User: A glutamate on a loop is the only acidic residue at this site on 4-hydroxybenzoyl-CoA thioesterase from Hyphomicrobiales. How does my 70-residue minibinder meet it and the surface around it?

Target: MSVQPLTTYVGVAHPWMCDTMGHMNVRHYAAIFDDASFQLLGHIVGPEAQSETGRGWADVRSEVEYKHETEAGALITIRSRVIKLGRSSVTFEQIMSGTLDGIVHAVNRTTTVRFDLEARAAIALEPDARARAEALLSSNEPARADQSA

Starting binder: SKYDVKLGVVKAGDRRVVRVYRADAPDGANPNFFITRDGDKYRVVDPVTAEIHAFDTFDDALRMAAEALR

Modelled complex:
Amino acid sequence: MSVQPLTTYVGVAHPWMCDTMGHMNVRHYAAIFDDASFQLLGHIVGPEAQSETGRGWADVRSEVEYKHETEAGALITIRSRVIKLGRSSVTFEQIMSGTLDGIVHAVNRTTTVRFDLEARAAIALEPDARARAEALLSSNEPARADQSA
Amino acid sequence: SKYDVKLGVVKAGDRRVVRVYRADAPDGANPNFFITRDGDKYRVVDPVTAEIHAFDTFDDALRMAAEALR
Repeated sequence: MSVQPLTTYVGVAHPWMCDTMGHMNVRHYAAIFDDASFQLLGHIVGPEAQSETGRGWADVRSEVEYKHETEAGALITIRSRVIKLGRSSVTFEQIMSGTLDGIVHAVNRTTTVRFDLEARAAIALEPDARARAEALLSSNEPARADQSA
Repeated sequence: SKYDVKLGVVKAGDRRVVRVYRADAPDGANPNFFITRDGDKYRVVDPVTAEIHAFDTFDDALRMAAEALR
């Protein structure tokens, strides 16, 4: 039994995102991963918690591995999974790949903490958010770049 | 247009990616589909499901996307 990662982004590497060699700049990887994280965390908290104005997330650690250049005009897909789950925390992995060829371009791993904005303190994941995060939880090793076709 | 959708085109050298939107999409909306040529096929990508469909012509690819948006 394997957990299927959630597709959290599909987009095109626009030429304006790229340097003169036609390769996407690192700041756009960061922006795209951030957009994908909002989709993942929105899925985890669900529609009822999304209407809450007093709660958020506080990122405490992020790391990104860059494995393959992203050319202008390439379609890219991010798939996200949960790799570690604490009382208040979610560590998630996001794999950016070429949409058509599956080649891994970059991998982001972030630990974020459920947070009460008024109290300015970490809080436990709500029961429904925990259940949805657990549904995305994988005990496997972090994904490796360039697995064969 | 022949179909009731909005289109945006990203051109990069020989590559073209067509972004397909609902006709009533607000400015800044995410595309509902992407269409791009891959070899002798046109690939339609659903960004929600990540499903990829292949068609022999652009018109057939666009028709599929437009019908899905009805």

Expert: All structures here are computed, and each verdict on binding reflects a prediction for the interface, with nothing measured. That glutamate, target E71, forms a salt bridge with binder R15. The binder's sheet supplies mostly nonpolar contacts: its V10 meets target V12 and H14, its V17 and F34 share target L75, and its later strands reach target T99, L100 and T7. This design is the first incumbent, the one a variant must beat.

User: What does R15→Y do to the binder?

Expert: The variant is predicted to bind far worse. Besides pairing with target E71, this strand 2 arginine hydrogen-bonds to the backbone of target A72 and rests on G73. Tyrosine has no positive charge to offer the glutamate, a plausible cause, though the variant cannot be placed reliably.

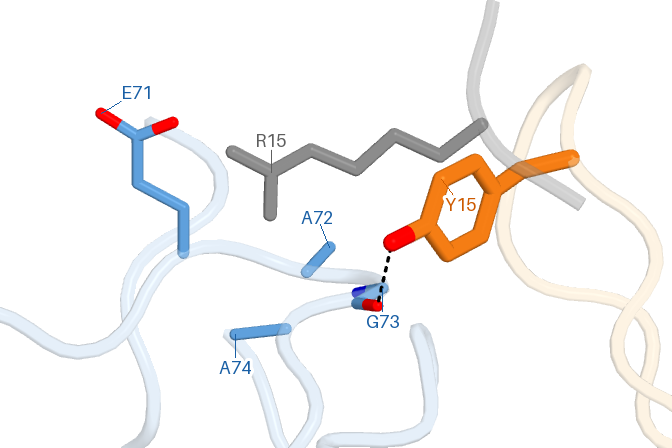
R15→Y beside target E71, A72 and G73, with the old side chain gray, the new one orange and target residues blue. Dashes in these pictures mark polar contacts in a single prediction; a bond that most other predictions lack is treated as absent in the text.

User: And A50→D, on strand 5?

Expert: It brings a large predicted loss. The small alanine sits against target T7, while the aspartate variant has no dependable docking arrangement. Pressing a charge against that surface may cost too much hydration.

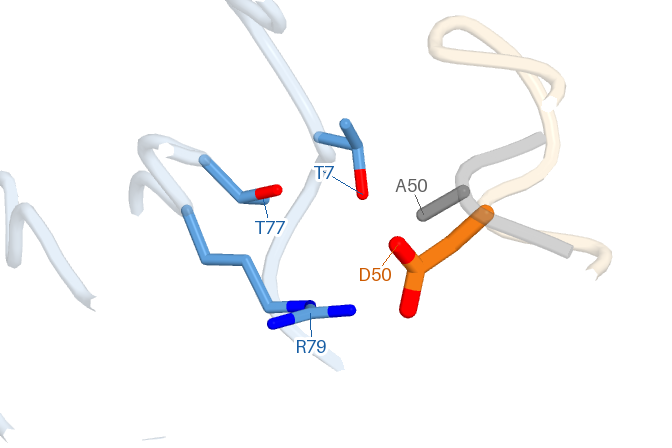
A50→D laid onto the incumbent's pose, near target T7, T77 and R79.

User: What about V17→I, R19→A and D38→E together?

Expert: The modelled interaction gets much weaker. In the incumbent, V17 nestles against target V12 and L75, R19 grazes target H14, and D38 leans on target L100. The new contacts are uncertain, so blame cannot be assigned to any one mutation.

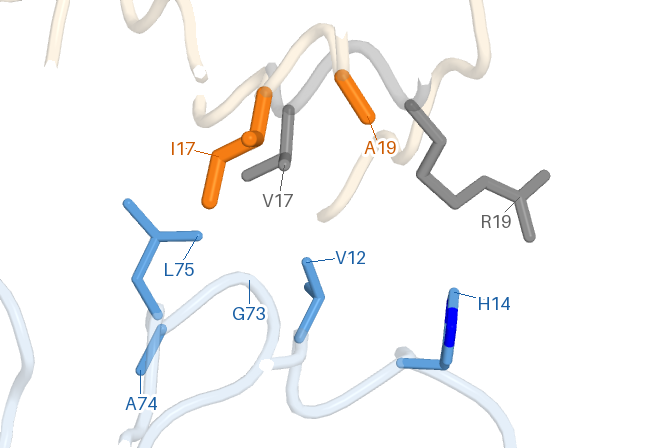
V17→I and R19→A with target V12, H14 and L75.

User: How does D38→V fare alone?

Expert: It is far inferior by the score. Valine might seem a natural partner for target L100, which this strand 3 aspartate touches, yet no trustworthy complex emerges. The contacts don't explain the result.

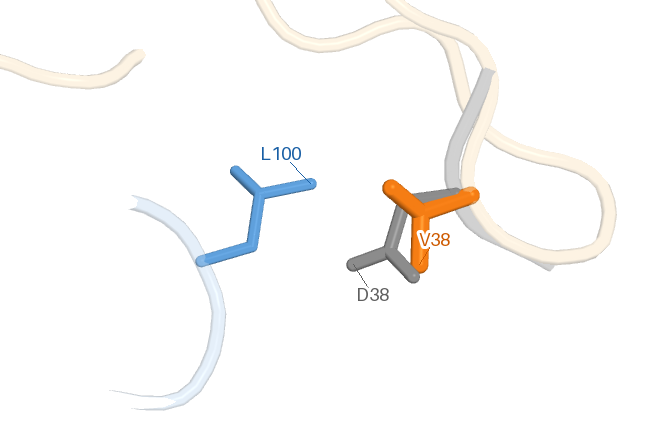
D38→V overlaid on the incumbent's pose beside target L100.

User: Suppose R19→A and D38→E come with A50→L.

Expert: That combination is predicted to impair binding severely. It alters the side chains facing target H14, L100 and T7 at once and leaves the binder's placement unresolved. Leucine may be too bulky for the alanine's spot, but its effect isn't isolated.

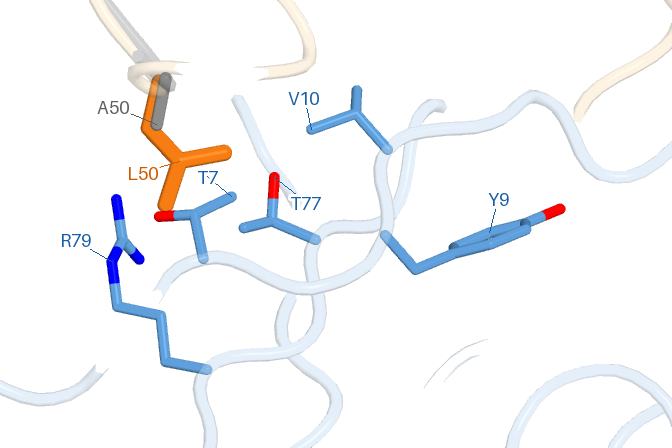
A50→L set on the incumbent's pose among target T7, Y9 and V10.

User: What happens with V17→F?

Expert: A large predicted loss follows. Valine on strand 2 fits against target V12 and L75, and a phenyl ring probably needs more room than they leave. That is an inference, since the variant's geometry is unreliable.

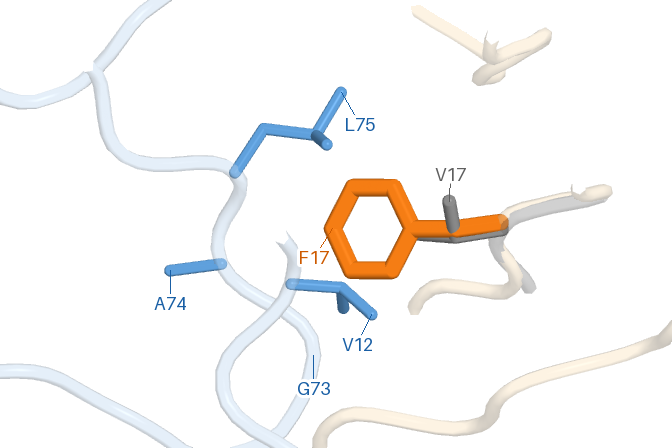
V17→F superimposed on the incumbent's pose, facing target V12 and L75.

User: And R15→Y with R19→G and R43→K?

Expert: This variant is predicted to bind much worse. Binder Y15 hydrogen-bonds to target E71 and lies against G73 and A74, but the salt bridge and the bond to the target A72 backbone disappear. Binder G19 makes no lasting contact, while K43 keeps target L100. Taken with the single tyrosine mutation, this suggests that a neutral hydrogen bond is a poor substitute for arginine's interactions.

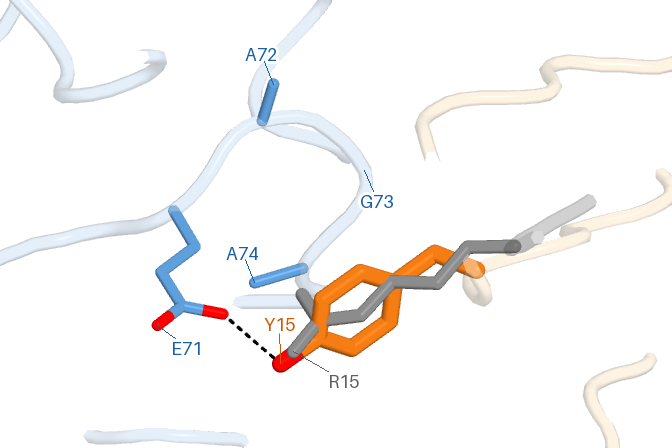
R15→Y with target E71, A72, G73 and A74.

User: What does R19→M give?

Expert: It gives a predicted gain and becomes the incumbent. Arginine at this strand 2 position only brushes target H14, whereas methionine settles against it. A flexible, uncharged side chain probably suits the histidine ring better. The next variants carry M19 unless it is mutated.

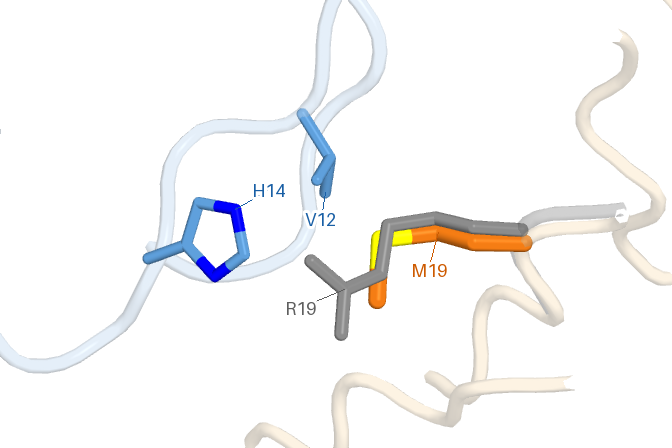
R19→M next to target V12 and H14.

User: How about K11→R, V17→L and A50→I?

Expert: Together they are far inferior by the score. Binder residue 11 still hardly reaches target P15, L17 keeps target V12 and L75, and I50 touches target V10 as well as T7. Binder R15 also picks up its hydrogen bond to the target A72 backbone again. However, binder V10, T36 and R43 lose target H14, L75 and L100 respectively, so the added bulk may disturb how the sheet sits.

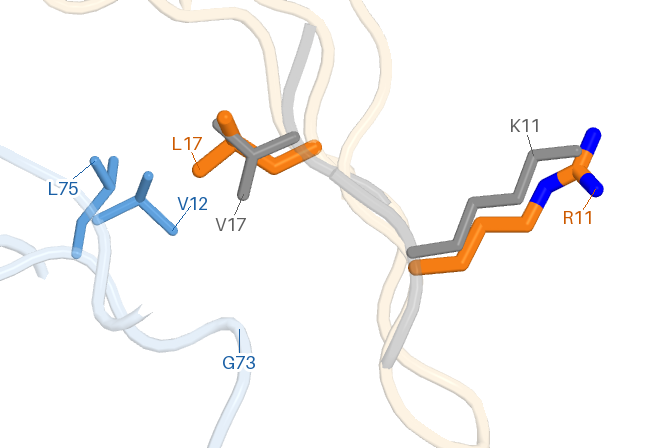
V17→L and K11→R with target V12, G73 and L75.

User: What of V10→M, K11→H and M19→S in the binder?

Expert: The modelled interaction gets weaker. Binder M10 keeps target V12 and P15 but trades H14 for G73, and binder H11 stays peripheral. The short S19 gives up target H14 too, and binder V17 leaves target L75. Uncovering the target histidine could contribute, though the mutations can't be separated.

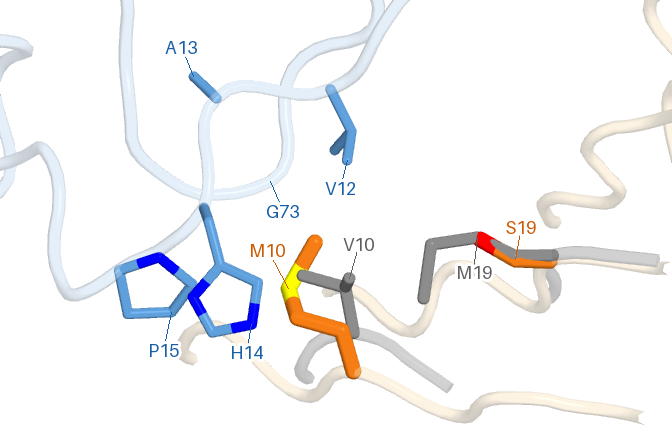
V10→M and M19→S around target V12, H14 and P15.

User: And F34→Y, on strand 3?

Expert: Predicted binding is essentially unchanged, so the incumbent keeps F34. Phenylalanine covers target V10, G11 and L75, where the glycine's lack of a side chain presumably makes room for a ring. Tyrosine preserves that arrangement and also reaches target V12, without evident benefit.

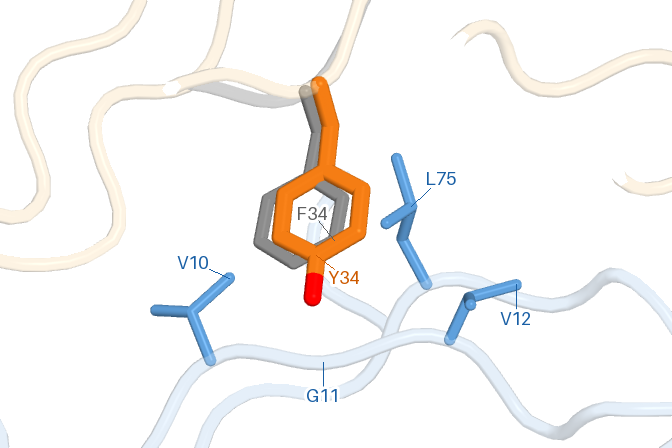
F34→Y over target V10, G11, V12 and L75.

User: What comes of R15→W, F34→W and P47→Q?

Expert: They are predicted to impair binding greatly. Binder W34 adds target V12, Q47 hydrogen-bonds to the backbone of target V10, and I52 reaches target L100. But W15 loses the salt bridge and holds no stable contact, while binder V17, M19 and A50 part from target L75, H14 and T7. The new contacts apparently cannot make up for those surrendered.

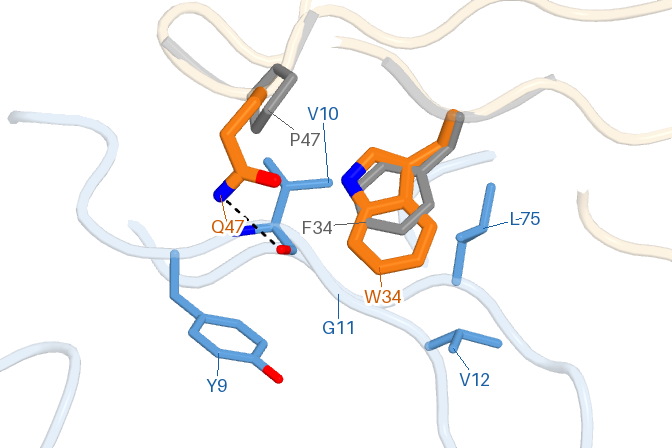
F34→W and P47→Q near target V10, G11, V12 and L75.

User: On binder strand 1, what about V10→L, K11→V and A12→E?

Expert: The result is a large predicted loss. Binder L10 retains target V12, H14 and P15, E12 still meets target A72, and V11 drops a marginal contact with target P15. Next door, binder V17 loses target V12 and L75, and R15 loses target A74. Changes on one strand seem to unsettle its neighbour.

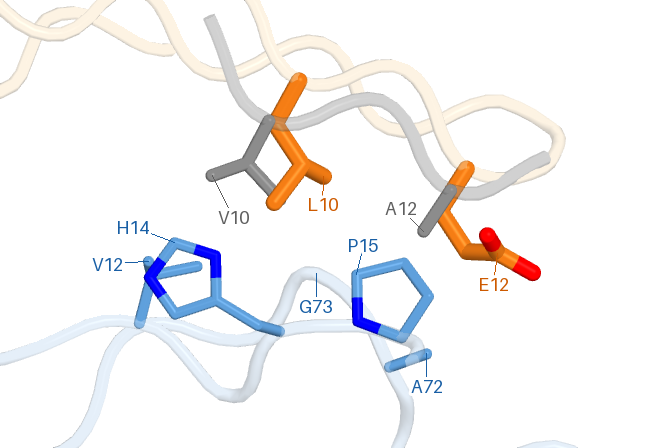
V10→L and A12→E with target V12, H14, P15 and A72.

User: And binder V10→L by itself?

Expert: It is predicted to bind worse, though less drastically than the triple. Leucine touches the same target residues as valine, yet binder V17 comes away from target V12 and L75, and M19 from target H14. The longer side chain may act as a wedge that holds strand 2 off the surface.

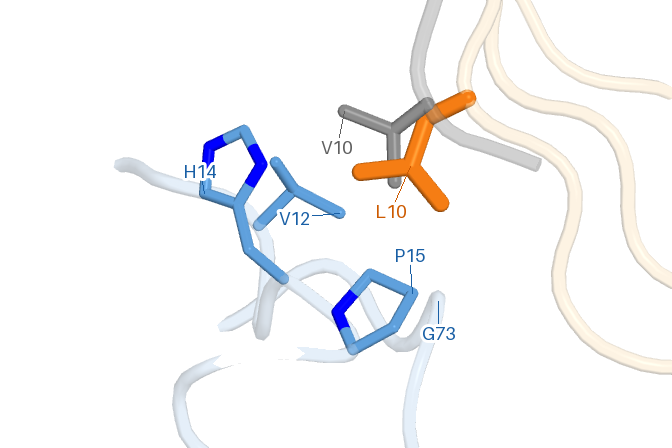
V10→L facing target V12, H14 and P15.

User: What is the effect of V45→M?

Expert: The modelled interaction becomes far weaker. This strand 4 valine rests on target T99, and with methionine there is no credible placement to inspect. The position may need a compact, branched shape as well as a nonpolar one.

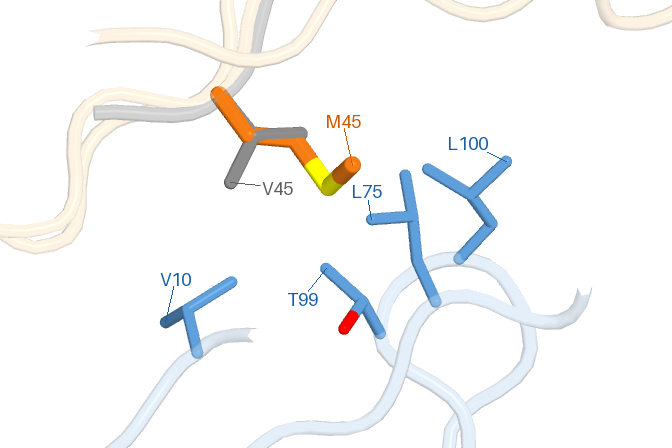
V45→M laid onto the incumbent's pose near target T99 and L100.

User: How do K11→R, F34→K and A50→Q compare?

Expert: By the score they are greatly inferior, and the new contacts cannot be trusted. Binder K11 scarcely meets target P15, and A50 adjoins target T7. Replacing the ring over target V10, G11 and L75 with a charged lysine is a reasonable suspect, but no variant tests that alone.

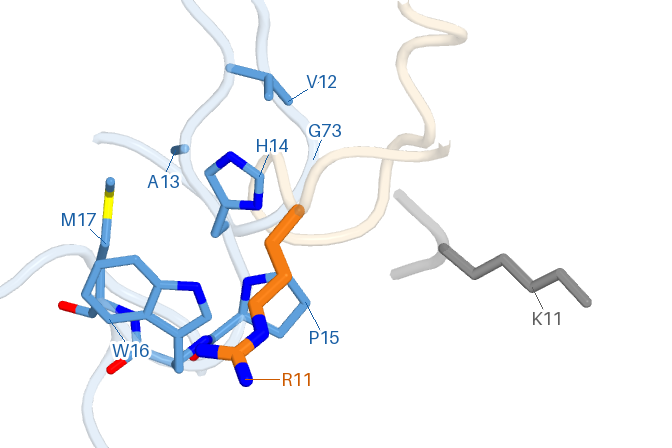
K11→R overlaid on the incumbent's pose beside target H14, P15 and W16.

User: And V17→F, F34→W and A50→L?

Expert: This set is predicted to bind far worse, with no well-defined complex. Every side chain grows, including those at binder 17 and 34, which both abut target L75. Crowding seems likely, and V17→F already causes a large predicted loss alone.

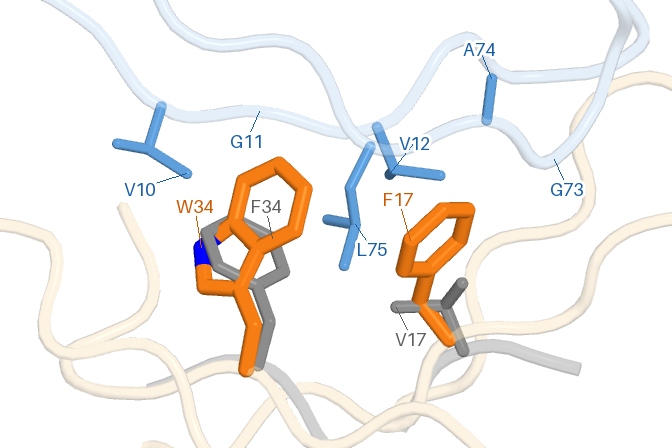
F34→W and V17→F set on the incumbent's pose against target V10, V12 and L75.

User: What about F34→Y, R43→K and V45→I?

Expert: They are predicted to improve binding, and all three join M19 in the new incumbent. Binder Y34 extends the ring's coverage to target V12, K43 lacks arginine's steady contact with target L100, and I45 stays on target T99. Unlike methionine, isoleucine keeps valine's branching near the backbone, which may be why it fits. Since F34→Y alone is neutral, the gain presumably involves the strand 4 mutations or the combination.

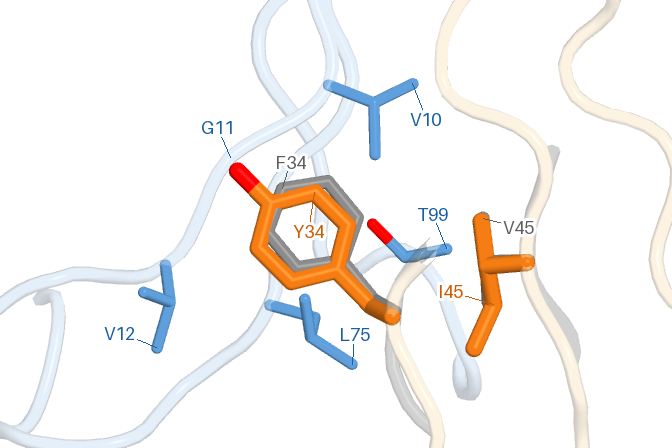
F34→Y and V45→I with target V12, L75 and T99.

User: What does P47→A do in the binder's loop?

Expert: It is superior by the score and is carried forward. Proline presses on target V10, which alanine only skims. The backbone of binder T49 now hydrogen-bonds to target T7, while binder A50 loses its contact with that threonine. Removing proline's rigid ring may let the loop shift to make the bond.

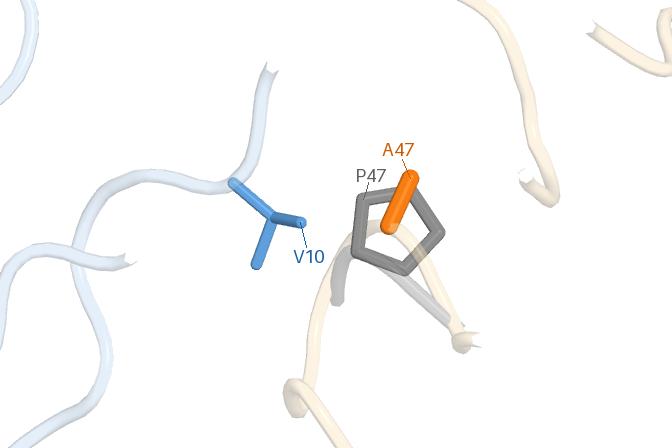
P47→A beside target V10.

User: Which design is best overall?

Expert: The one combining R19→M, F34→Y, R43→K, V45→I and P47→A. It is predicted to bind far better than the start, and its interface is modelled with confidence.

Final binder: SKYDVKLGVVKAGDRRVVMVYRADAPDGANPNFYITRDGDKYKVIDAVTAEIHAFDTFDDALRMAAEALR

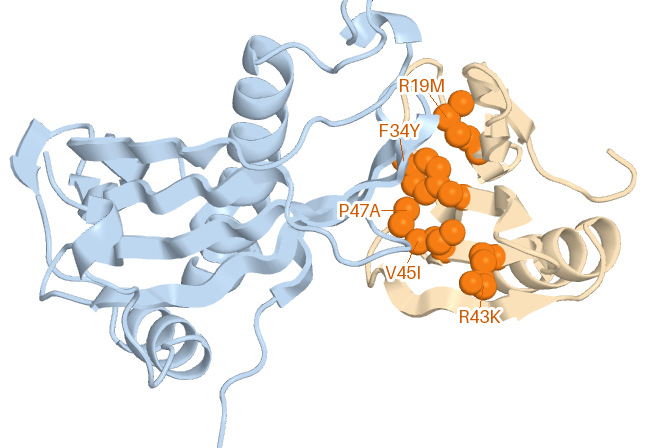
The whole final complex, with the target pale blue, the binder pale orange and side chains that differ from the start as orange spheres.

User: So what does this target want from a binder?

Expert: The predictions favor a closely fitting, largely nonpolar sheet, with arginine at binder 15 to engage target E71 and the A72 backbone. Compact valines suit binder 10 and 17, around target V12, while methionine at binder 19 covers target H14. Binder 34 does well with phenylalanine or tyrosine over target V10, G11 and L75, and binder 45 with valine or isoleucine against target T99.

Toward the edges, they favor alanine at binder 47, accompanied by a backbone hydrogen bond from T49 to target T7. Binder D38 is worth keeping, although the reason is unclear. Both it and K43 touch target L100 in the final model.

The predictions argue against aromatics at binder 15, longer side chains at 10, phenylalanine at 17, valine at 38, methionine at 45 and aspartate at 50. Bulkier residues at 50 and lysine or tryptophan at 34 are also suspect, though seen only in combinations. Above all, they disfavor extra bulk that keeps its own contacts while costing its neighbours theirs.